The target is the motility quorum-sensing regulator MqsR from Myxococcota.

Target sequence: MEKRTPTYDLEGFRQEFCSAKALRMTRTAQDTGLQLGLTLQDVVQVVQSMKRAHFSKSMTSHANHRIWQDVYHVPWGSVLLYVKLTVDDRGRLILSMKEK

Starting antibody Fv, with heavy (HC) and light (LC) chains each numbered sequentially: VH: QVQLQESGPGLVAPSQSLSITCTVSGFSLTDFGVNWVRQPPGKGLEWLGMISKNGKPYYNSALKSRLSISKDNSKSQVFLKMNSLHTDDTARYYCARFPPNGLDYWGQGTTLTVSS VL: DIVLTQSPASLSASVGETVTITCRASGNINKALAWYQQKQGKSPQLLVYYAEFLEDGVPSRFSGSGSGTQYSLKINSLQPDDFGSYYCQHYYRNPFTFGGGTKLEIK

Computed backbone of the complex, before any changes:
Amino acid sequence: MEKRTPTYDLEGFRQEFCSAKALRMTRTAQDTGLQLGLTLQDVVQVVQSMKRAHFSKSMTSHANHRIWQDVYHVPWGSVLLYVKLTVDDRGRLILSMKEK
Amino acid sequence: QVQLQESGPGLVAPSQSLSITCTVSGFSLTDFGVNWVRQPPGKGLEWLGMISKNGKPYYNSALKSRLSISKDNSKSQVFLKMNSLHTDDTARYYCARFPPNGLDYWGQGTTLTVSS
Amino acid sequence: DIVLTQSPASLSASVGETVTITCRASGNINKALAWYQQKQGKSPQLLVYYAEFLEDGVPSRFSGSGSGTQYSLKINSLQPDDFGSYYCQHYYRNPFTFGGGTKLEIK
Repeated sequence: MEKRTPTYDLEGFRQEFCSAKALRMTRTAQDTGLQLGLTLQDVVQVVQSMKRAHFSKSMTSHANHRIWQDVYHVPWGSVLLYVKLTVDDRGRLILSMKEK
Repeated sequence: QVQLQESGPGLVAPSQSLSITCTVSGFSLTDFGVNWVRQPPGKGLEWLGMISKNGKPYYNSALKSRLSISKDNSKSQVFLKMNSLHTDDTARYYCARFPPNGLDYWGQGTTLTVSS
Repeated sequence: DIVLTQSPASLSASVGETVTITCRASGNINKALAWYQQKQGKSPQLLVYYAEFLEDGVPSRFSGSGSGTQYSLKINSLQPDDFGSYYCQHYYRNPFTFGGGTKLEIK
């Protein structure tokens, strides 16, 4: 399922992910960071640069149809990042990231 | 609030060296790069160089032999040095913050006049 | 080095008109392009980044577009405050460069 409005408060993610120590990242996000040469501090700055204007869609997870994922297209240098903001199985804020 | 402010000598004789300091506040130099841009009177913007958040400098190819960019993260300062000044180096010199999404905050600039 | 060719160099237009400024890159810059506005006697201000995203506080009458080597800035319904100089700049790879600028004057 998809919708054109965010499920999650972006400011909440920006506040939660304000330091490298606070990041919770999927395996995909970790792999993308390595491929692009991003440090954890770089990933924090990606999150801090995110704006409502970058929002693309919200969609349900394939693995759990009750969990929504907010998709943002986030410019970072010469690439566009496909960033998903969501929650894990315990309801904690988590991010996934790949190059679009 | 994010601010950048340039300070420099104002007037310098030809063949001497320029040193301009960009003092920043409201952000850390470990999180953002800083670019240097100049504008001769009545002319367009010319990119001079940058220093990345990691401390790596990059330079305008035509000016590379005369430029040096460095920073002191603990003092929140970025330094531009240019040697062997010519009258053509007369311009307003800006520093600007680079999140790698364009130059989002600029200083007000400082004027350098190179004259005998 | 990537060279940006900006056109026109100058442009006269009336309040209420729509104008388009172009920026052509000598090689692919993958939308890593920004547009700046500079009013007389002031520092440049970021309008658009990544070819198409508006910086916060920029009126929606501004829009950027393009890909590869060809980019444009469109200003709908010109206002008195929009007159000044406009510059494109790439940040695809070092060294970065600016376009030559476009001076937008009131007709």

Every structure and binding outcome below is a computed prediction, and none has been measured.

The first design, bearing HC D31→N and LC F53→I, is predicted to stick to the target far worse than the starting antibody, which serves as the baseline. In the baseline, HC D31 hydrogen-bonds to target Q41 and rests against Q45, while LC F53 lies against target H54 and P75. The mutant cannot be placed reliably, so its contacts are unknown. Isoleucine may be a poor substitute for a flat ring, but the effects of the two mutations cannot be separated. Neither is kept.

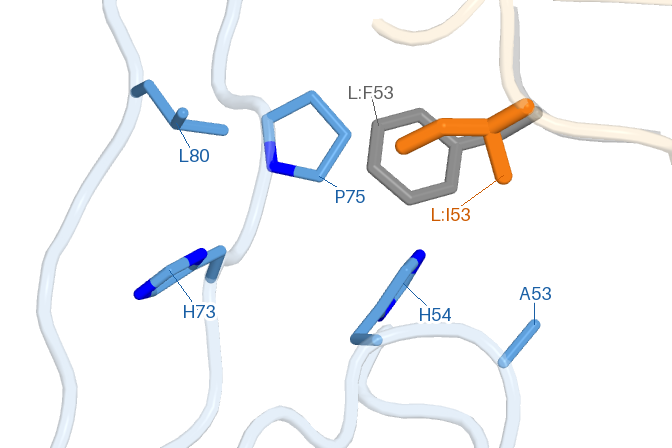
LC F53→I, with the old side chain in gray, the new one in orange, and target residues including H54, P75 and L80 in blue. Only one of the repeated predictions is pictured each time, with dashes for its possible hydrogen bonds; some don't hold up in repeat predictions, and the text doesn't count them.

Here LC Y50→M sharply lowers predicted binding. The tyrosine covers a nonpolar patch formed by target P75, V79 and L80, and with methionine no dependable pose emerges. Methionine is hydrophobic too, so the patch probably needs the breadth and rigidity of the ring as well.

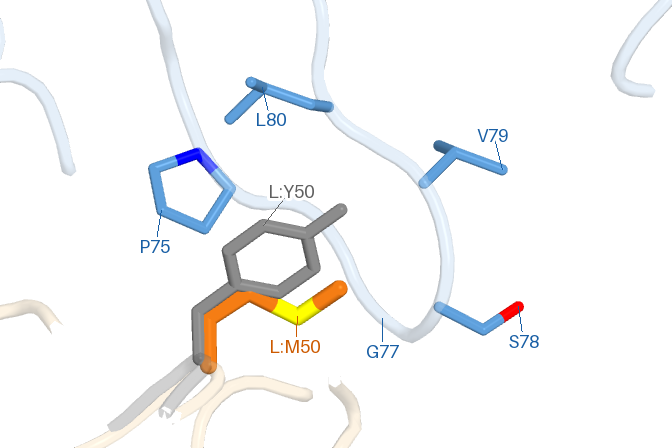
LC Y50→M, overlaid on the baseline pose near target P75, V79 and L80.

With LC Y49→S and LC E55→K, the binder is expected to engage the target much less readily. LC Y49, a framework residue, hydrogen-bonds to target H54 and leans on P75, while LC E55 forms a salt bridge with target K51. The new pose is uncertain, but serine is probably too short to reach, and lysine would set one positive charge beside another.

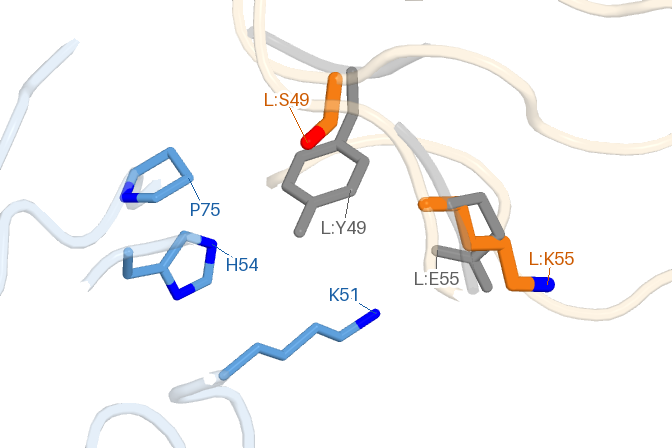
LC Y49→S and LC E55→K beside target K51, H54 and P75.

The design carrying LC F53→M and LC Y91→H is modelled as holding the target far more weakly than the baseline, with no well-defined placement. It gives up both the phenyl ring against target H54 and P75 and the tyrosine against target G77. Glycine leaves its backbone open to a large ring, which histidine may replace poorly, though either mutation could be responsible.

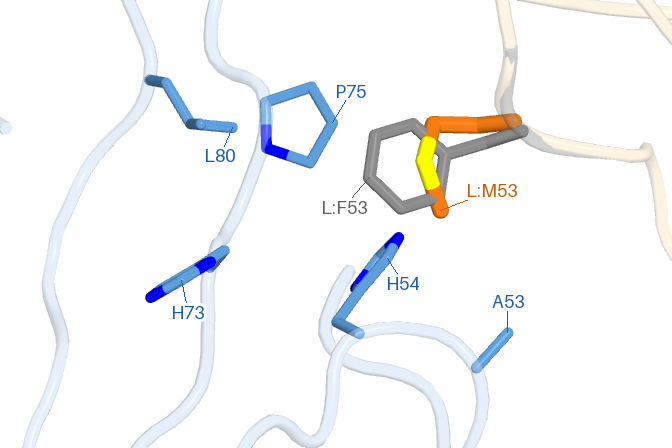
LC F53→M, overlaid on the baseline pose near target H54, P75 and L80.

Together, HC N101→S and LC Y92→F greatly reduce computed binding. HC N101 touches target P75 and hydrogen-bonds to its backbone, and LC Y92 sits against target S78. A shorter serine might fail to span that hydrogen bond. Without a trustworthy mutant pose or a separate test, however, the missing tyrosine hydroxyl remains a possible cause.

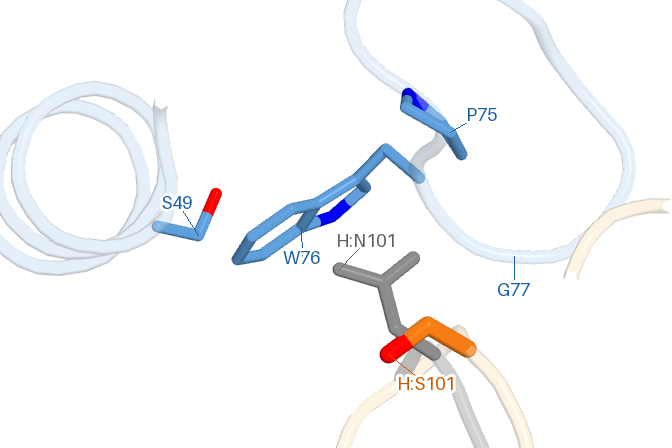
HC N101→S beside target S49, P75, W76 and G77.

Given LC Y49→W and LC E55→W, the antibody is predicted to bind much less readily and finds no convincing pose. The hydroxyl that bonds to target H54 is gone, as is the charge that pairs with target K51. Tryptophans offer more surface, but bulk apparently cannot stand in for these polar interactions.

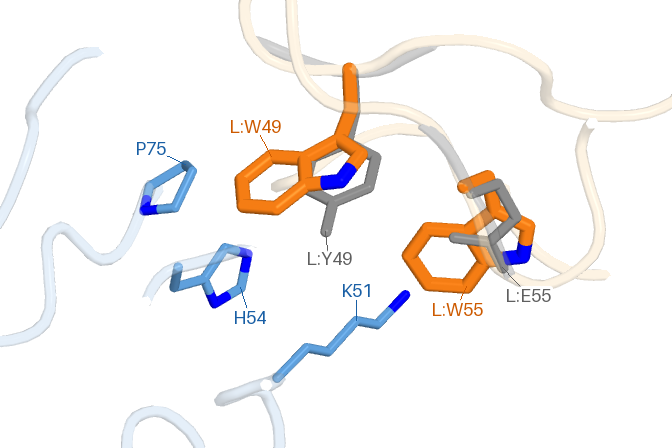
LC Y49→W and LC E55→W, overlaid on the baseline pose near target K51, H54 and P75.

The binder bearing LC Y49→F alone is expected to stick far worse than the baseline. Phenylalanine retains the ring that meets target P75 and lacks only the hydroxyl, yet the complex can no longer be modelled with confidence. So small a change points to the hydrogen bond with target H54 as an important part of the interface.

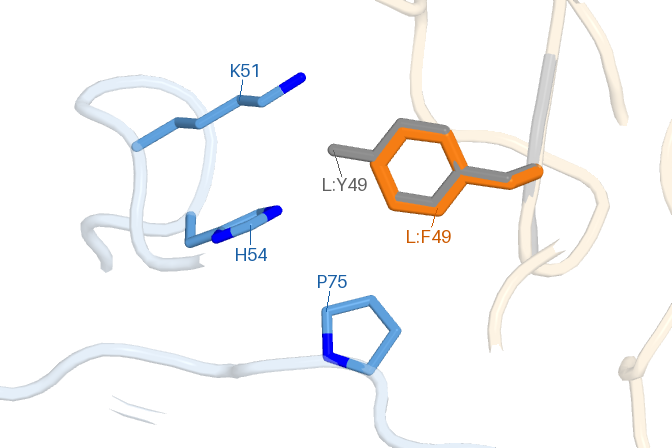
LC Y49→F, overlaid on the baseline pose near target K51, H54 and P75.

Here LC A32→G and LC F53→T lower predicted binding steeply and leave the pose unresolved. Glycine removes the methyl group resting on target S78, and threonine puts a small polar group where a ring met target H54 and P75. Both plausibly cost packing, in unknown shares.

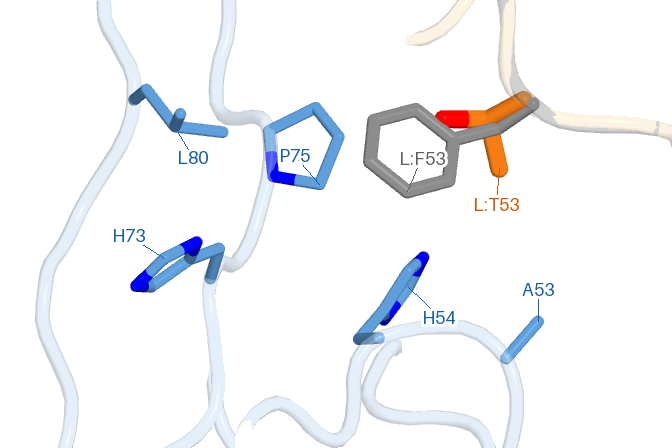
LC F53→T, overlaid on the baseline pose near target H54, P75 and L80.

With HC P100→V and LC Y91→Q, the modelled binder attaches far less readily. HC P100, in CDR-H3, fits against target W76 and makes a backbone-to-backbone hydrogen bond with target G77, which LC Y91 also contacts. No reliable pose survives. Valine may relax a loop shape that proline holds, and glutamine lacks an aromatic face, so the same target loop could lose support from both chains.

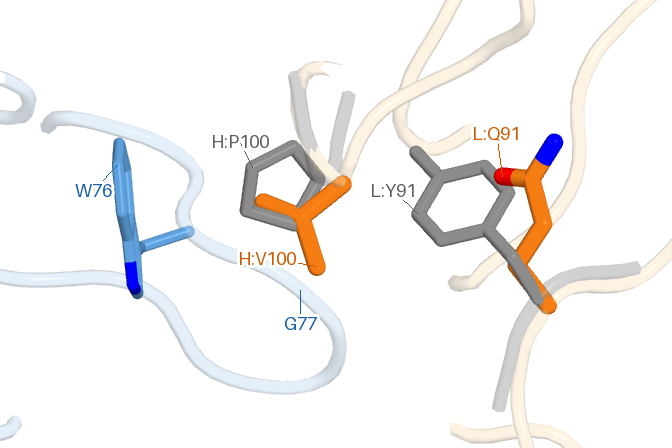
HC P100→V and LC Y91→Q, overlaid on the baseline pose near target W76 and G77.

The design bearing HC D31→S and LC Y91→W is predicted to hold the target far worse than the baseline. Serine shortens the side chain that reaches target Q41 and Q45, while tryptophan enlarges the ring against target G77. Crowding at that glycine is one possible explanation, but the mutant's placement is too uncertain to show it.

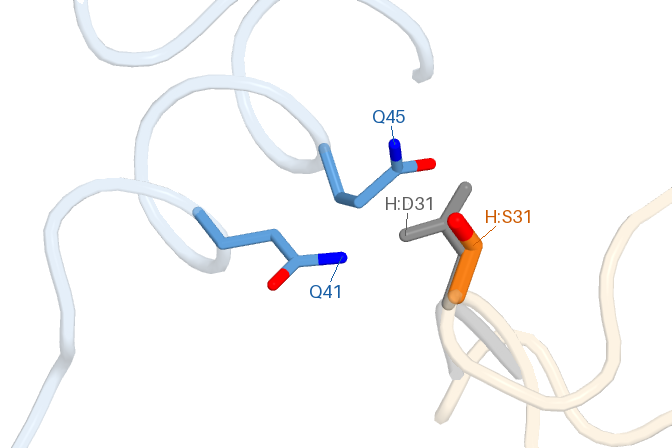
HC D31→S, overlaid on the baseline pose near target Q41 and Q45.

On its own, LC A32→V causes a large fall in computed binding, and no credible pose is found. The alanine, in CDR-L1, already sits against target S78. There is probably no room for a branched side chain in that space. The starting antibody remains the baseline.

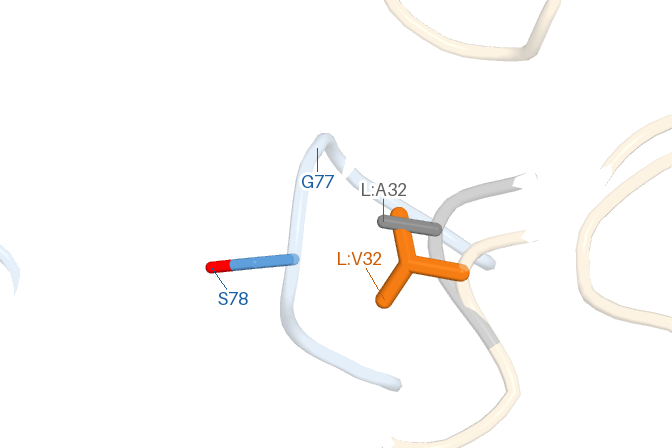
LC A32→V beside target G77 and S78.

With HC F32→Y and HC P99→L, the antibody is predicted to bind more readily. HC Y32 only grazes target Q45, as the phenylalanine does. HC L99 brushes target S49, whereas the proline has no consistent contact, and LC F53 gains packing against target L80. Leucine adds nonpolar reach and frees the backbone, which may let the interface settle more closely, although neither mutation can be credited alone. Both enter the baseline.

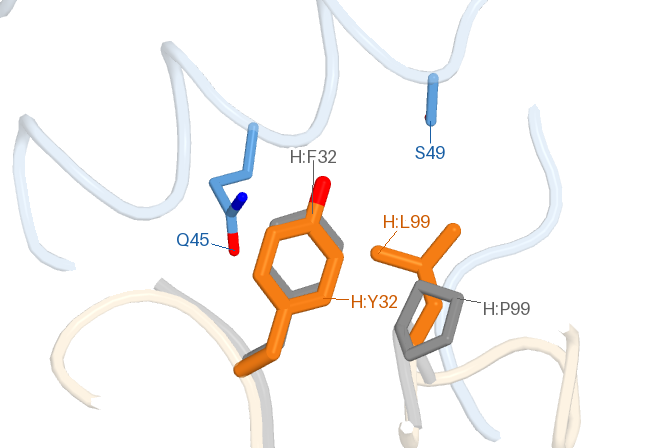
HC P99→L and HC F32→Y beside target Q45 and S49.

The binder carrying LC Y50→L is expected to stick far worse than this new baseline, in which the tyrosine spans target P75, S78, V79 and L80. Leucine, like methionine, yields no dependable pose. This strengthens the inference that hydrophobicity alone does not satisfy the patch.

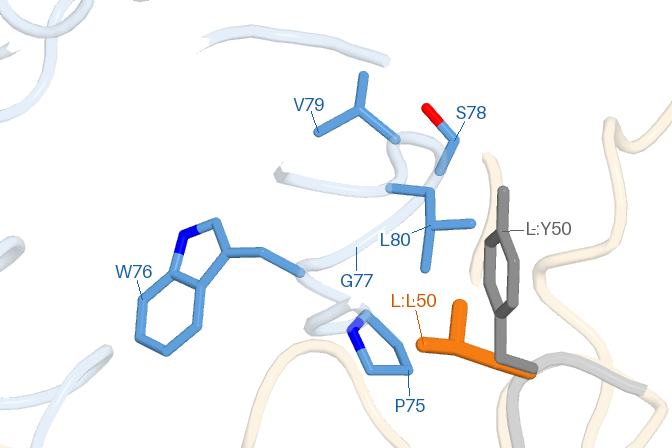
LC Y50→L, overlaid on the baseline pose near target P75, S78, V79 and L80.

Here HC F98→Y raises predicted binding. Neither residue makes a lasting contact with the target, so the contacts do not explain the gain. The added hydroxyl might influence the shape of CDR-H3, but that is conjecture. The mutation is carried forward.

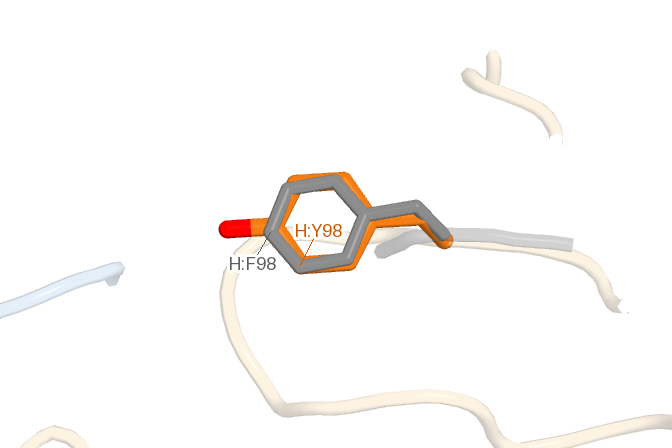
HC F98→Y, with no target residue close enough to be drawn.

Given HC K53→P and LC Y50→W, the binder is computed to engage much less readily, and its position becomes uncertain. Proline cannot form the lysine's salt bridge with target D42 and may distort CDR-H2. Tryptophan is aromatic but could be too large for the surface around target P75, V79 and L80. Either change might account for the loss.

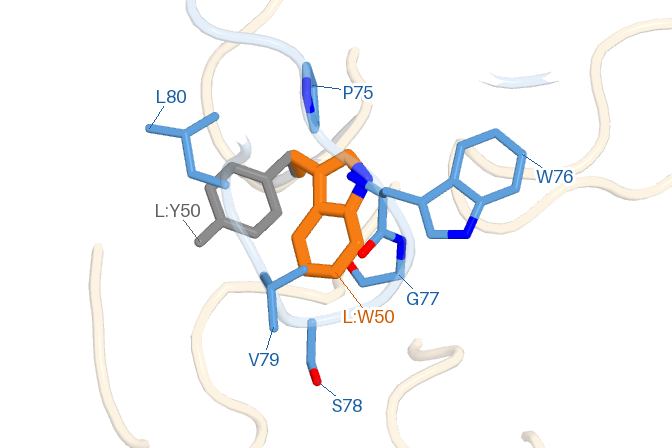
LC Y50→W, overlaid on the baseline pose near target P75, S78, V79 and L80.

The design bearing HC D31→S and LC N30→K is predicted to stick better than the baseline. HC S31 gives up the hydrogen bond to target Q41 and only skims Q45. LC K30 likewise trades a hydrogen bond to the backbone of target S78 for a glancing touch. These thinner contacts do not explain the gain, but they suggest that both bonds are dispensable. They also make LC Y91→W the likelier cause of the earlier loss alongside HC D31→S, though the baseline has since changed. HC S31 and LC K30 are both kept.

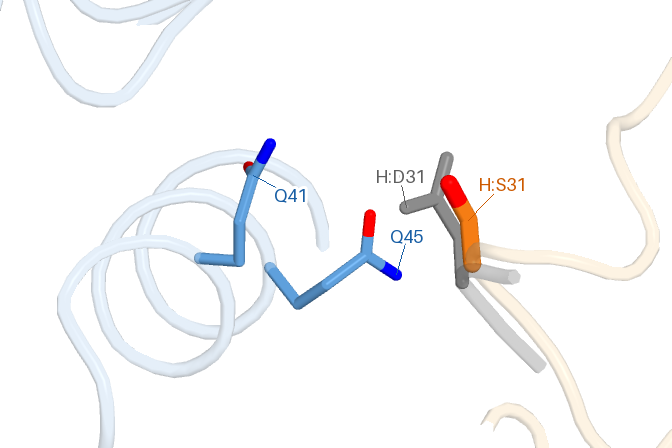
HC D31→S beside target Q41 and Q45.

Together, LC Y92→H and LC R93→K keep predicted binding about steady. Histidine replaces packing against target S78 with a hydrogen bond to it, perhaps an even exchange. Neither arginine nor lysine at LC 93 contacts the target consistently. The baseline is unchanged.

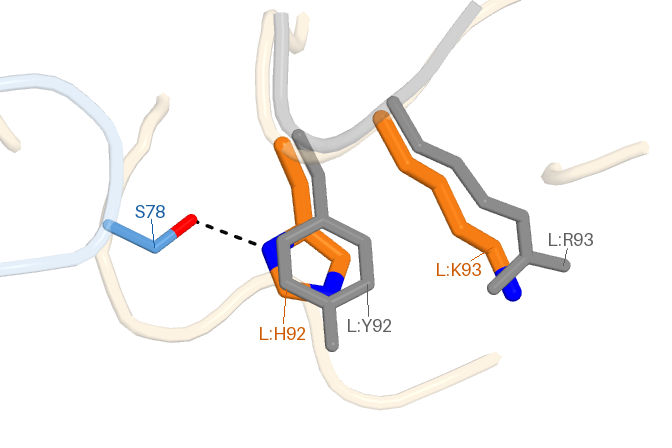
LC Y92→H and LC R93→K beside target S78.

With HC Y32→F and LC Y50→N, the antibody is expected to bind far less readily and has no reliable pose. The first mutation reverses an earlier change at a position that scarcely reaches target Q45. The second puts a small amide where a ring covers target P75, S78, V79 and L80. The other losses at LC 50 make asparagine the stronger suspect, and neither mutation is kept.

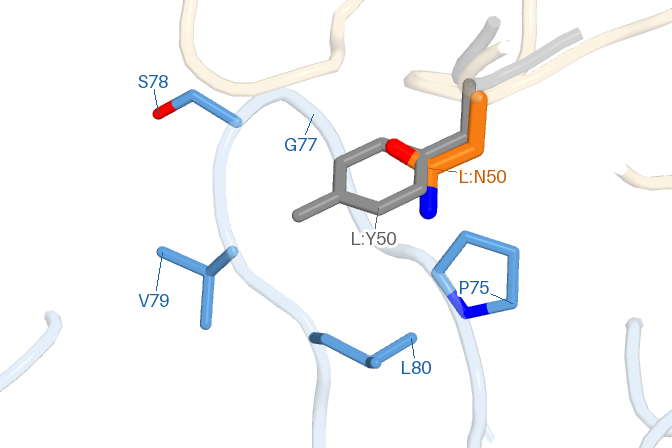
LC Y50→N beside target P75, S78, V79 and L80.

The best design overall combines HC D31→S, HC F32→Y, HC F98→Y, HC P99→L and LC N30→K. It is predicted to bind far better than the starting antibody, and its interface is modelled with moderate confidence.

Final sequence: VH: QVQLQESGPGLVAPSQSLSITCTVSGFSLTSYGVNWVRQPPGKGLEWLGMISKNGKPYYNSALKSRLSISKDNSKSQVFLKMNSLHTDDTARYYCARYLPNGLDYWGQGTTLTVSS VL: DIVLTQSPASLSASVGETVTITCRASGNIKKALAWYQQKQGKSPQLLVYYAEFLEDGVPSRFSGSGSGTQYSLKINSLQPDDFGSYYCQHYYRNPFTFGGGTKLEIK

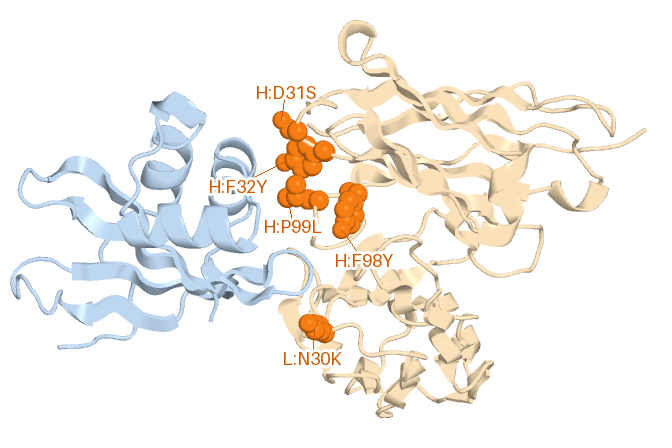
The final complex, with the target in pale blue, the binder in pale orange, and side chains that differ from the start as orange spheres.

The predictions favor a binder that surrounds the target segment from P75 to L80 with closely fitted rings. These are LC Y50 over target P75, S78, V79 and L80, LC F53 against target H54, P75 and L80, and LC Y91 against target G77. LC Y49 appears to need its hydroxyl for target H54, and LC A32 suits the space beside target S78. Single mutations support the choices at LC 32, 49 and 50, whereas the evidence for LC 53 and 91 comes from paired changes. LC 92 seems to accept tyrosine or histidine.

In CDR-H3, the favored design retains HC P100 against target W76, with hydrogen bonds from HC P100 and HC N101 to the target backbone. Complementary charges complete the site: HC K53 pairs with target D42, and LC E55 and LC D56 with target K51.

The predicted gains come from around this core, in a design with serine at HC 31, lysine at LC 30, tyrosines at HC 32 and 98, and a leucine at HC 99 that ultimately lies against target Q45 and W76. The predictions therefore favor varying these neighboring positions, and argue against replacing the central rings, enlarging LC A32 or removing the salt bridges.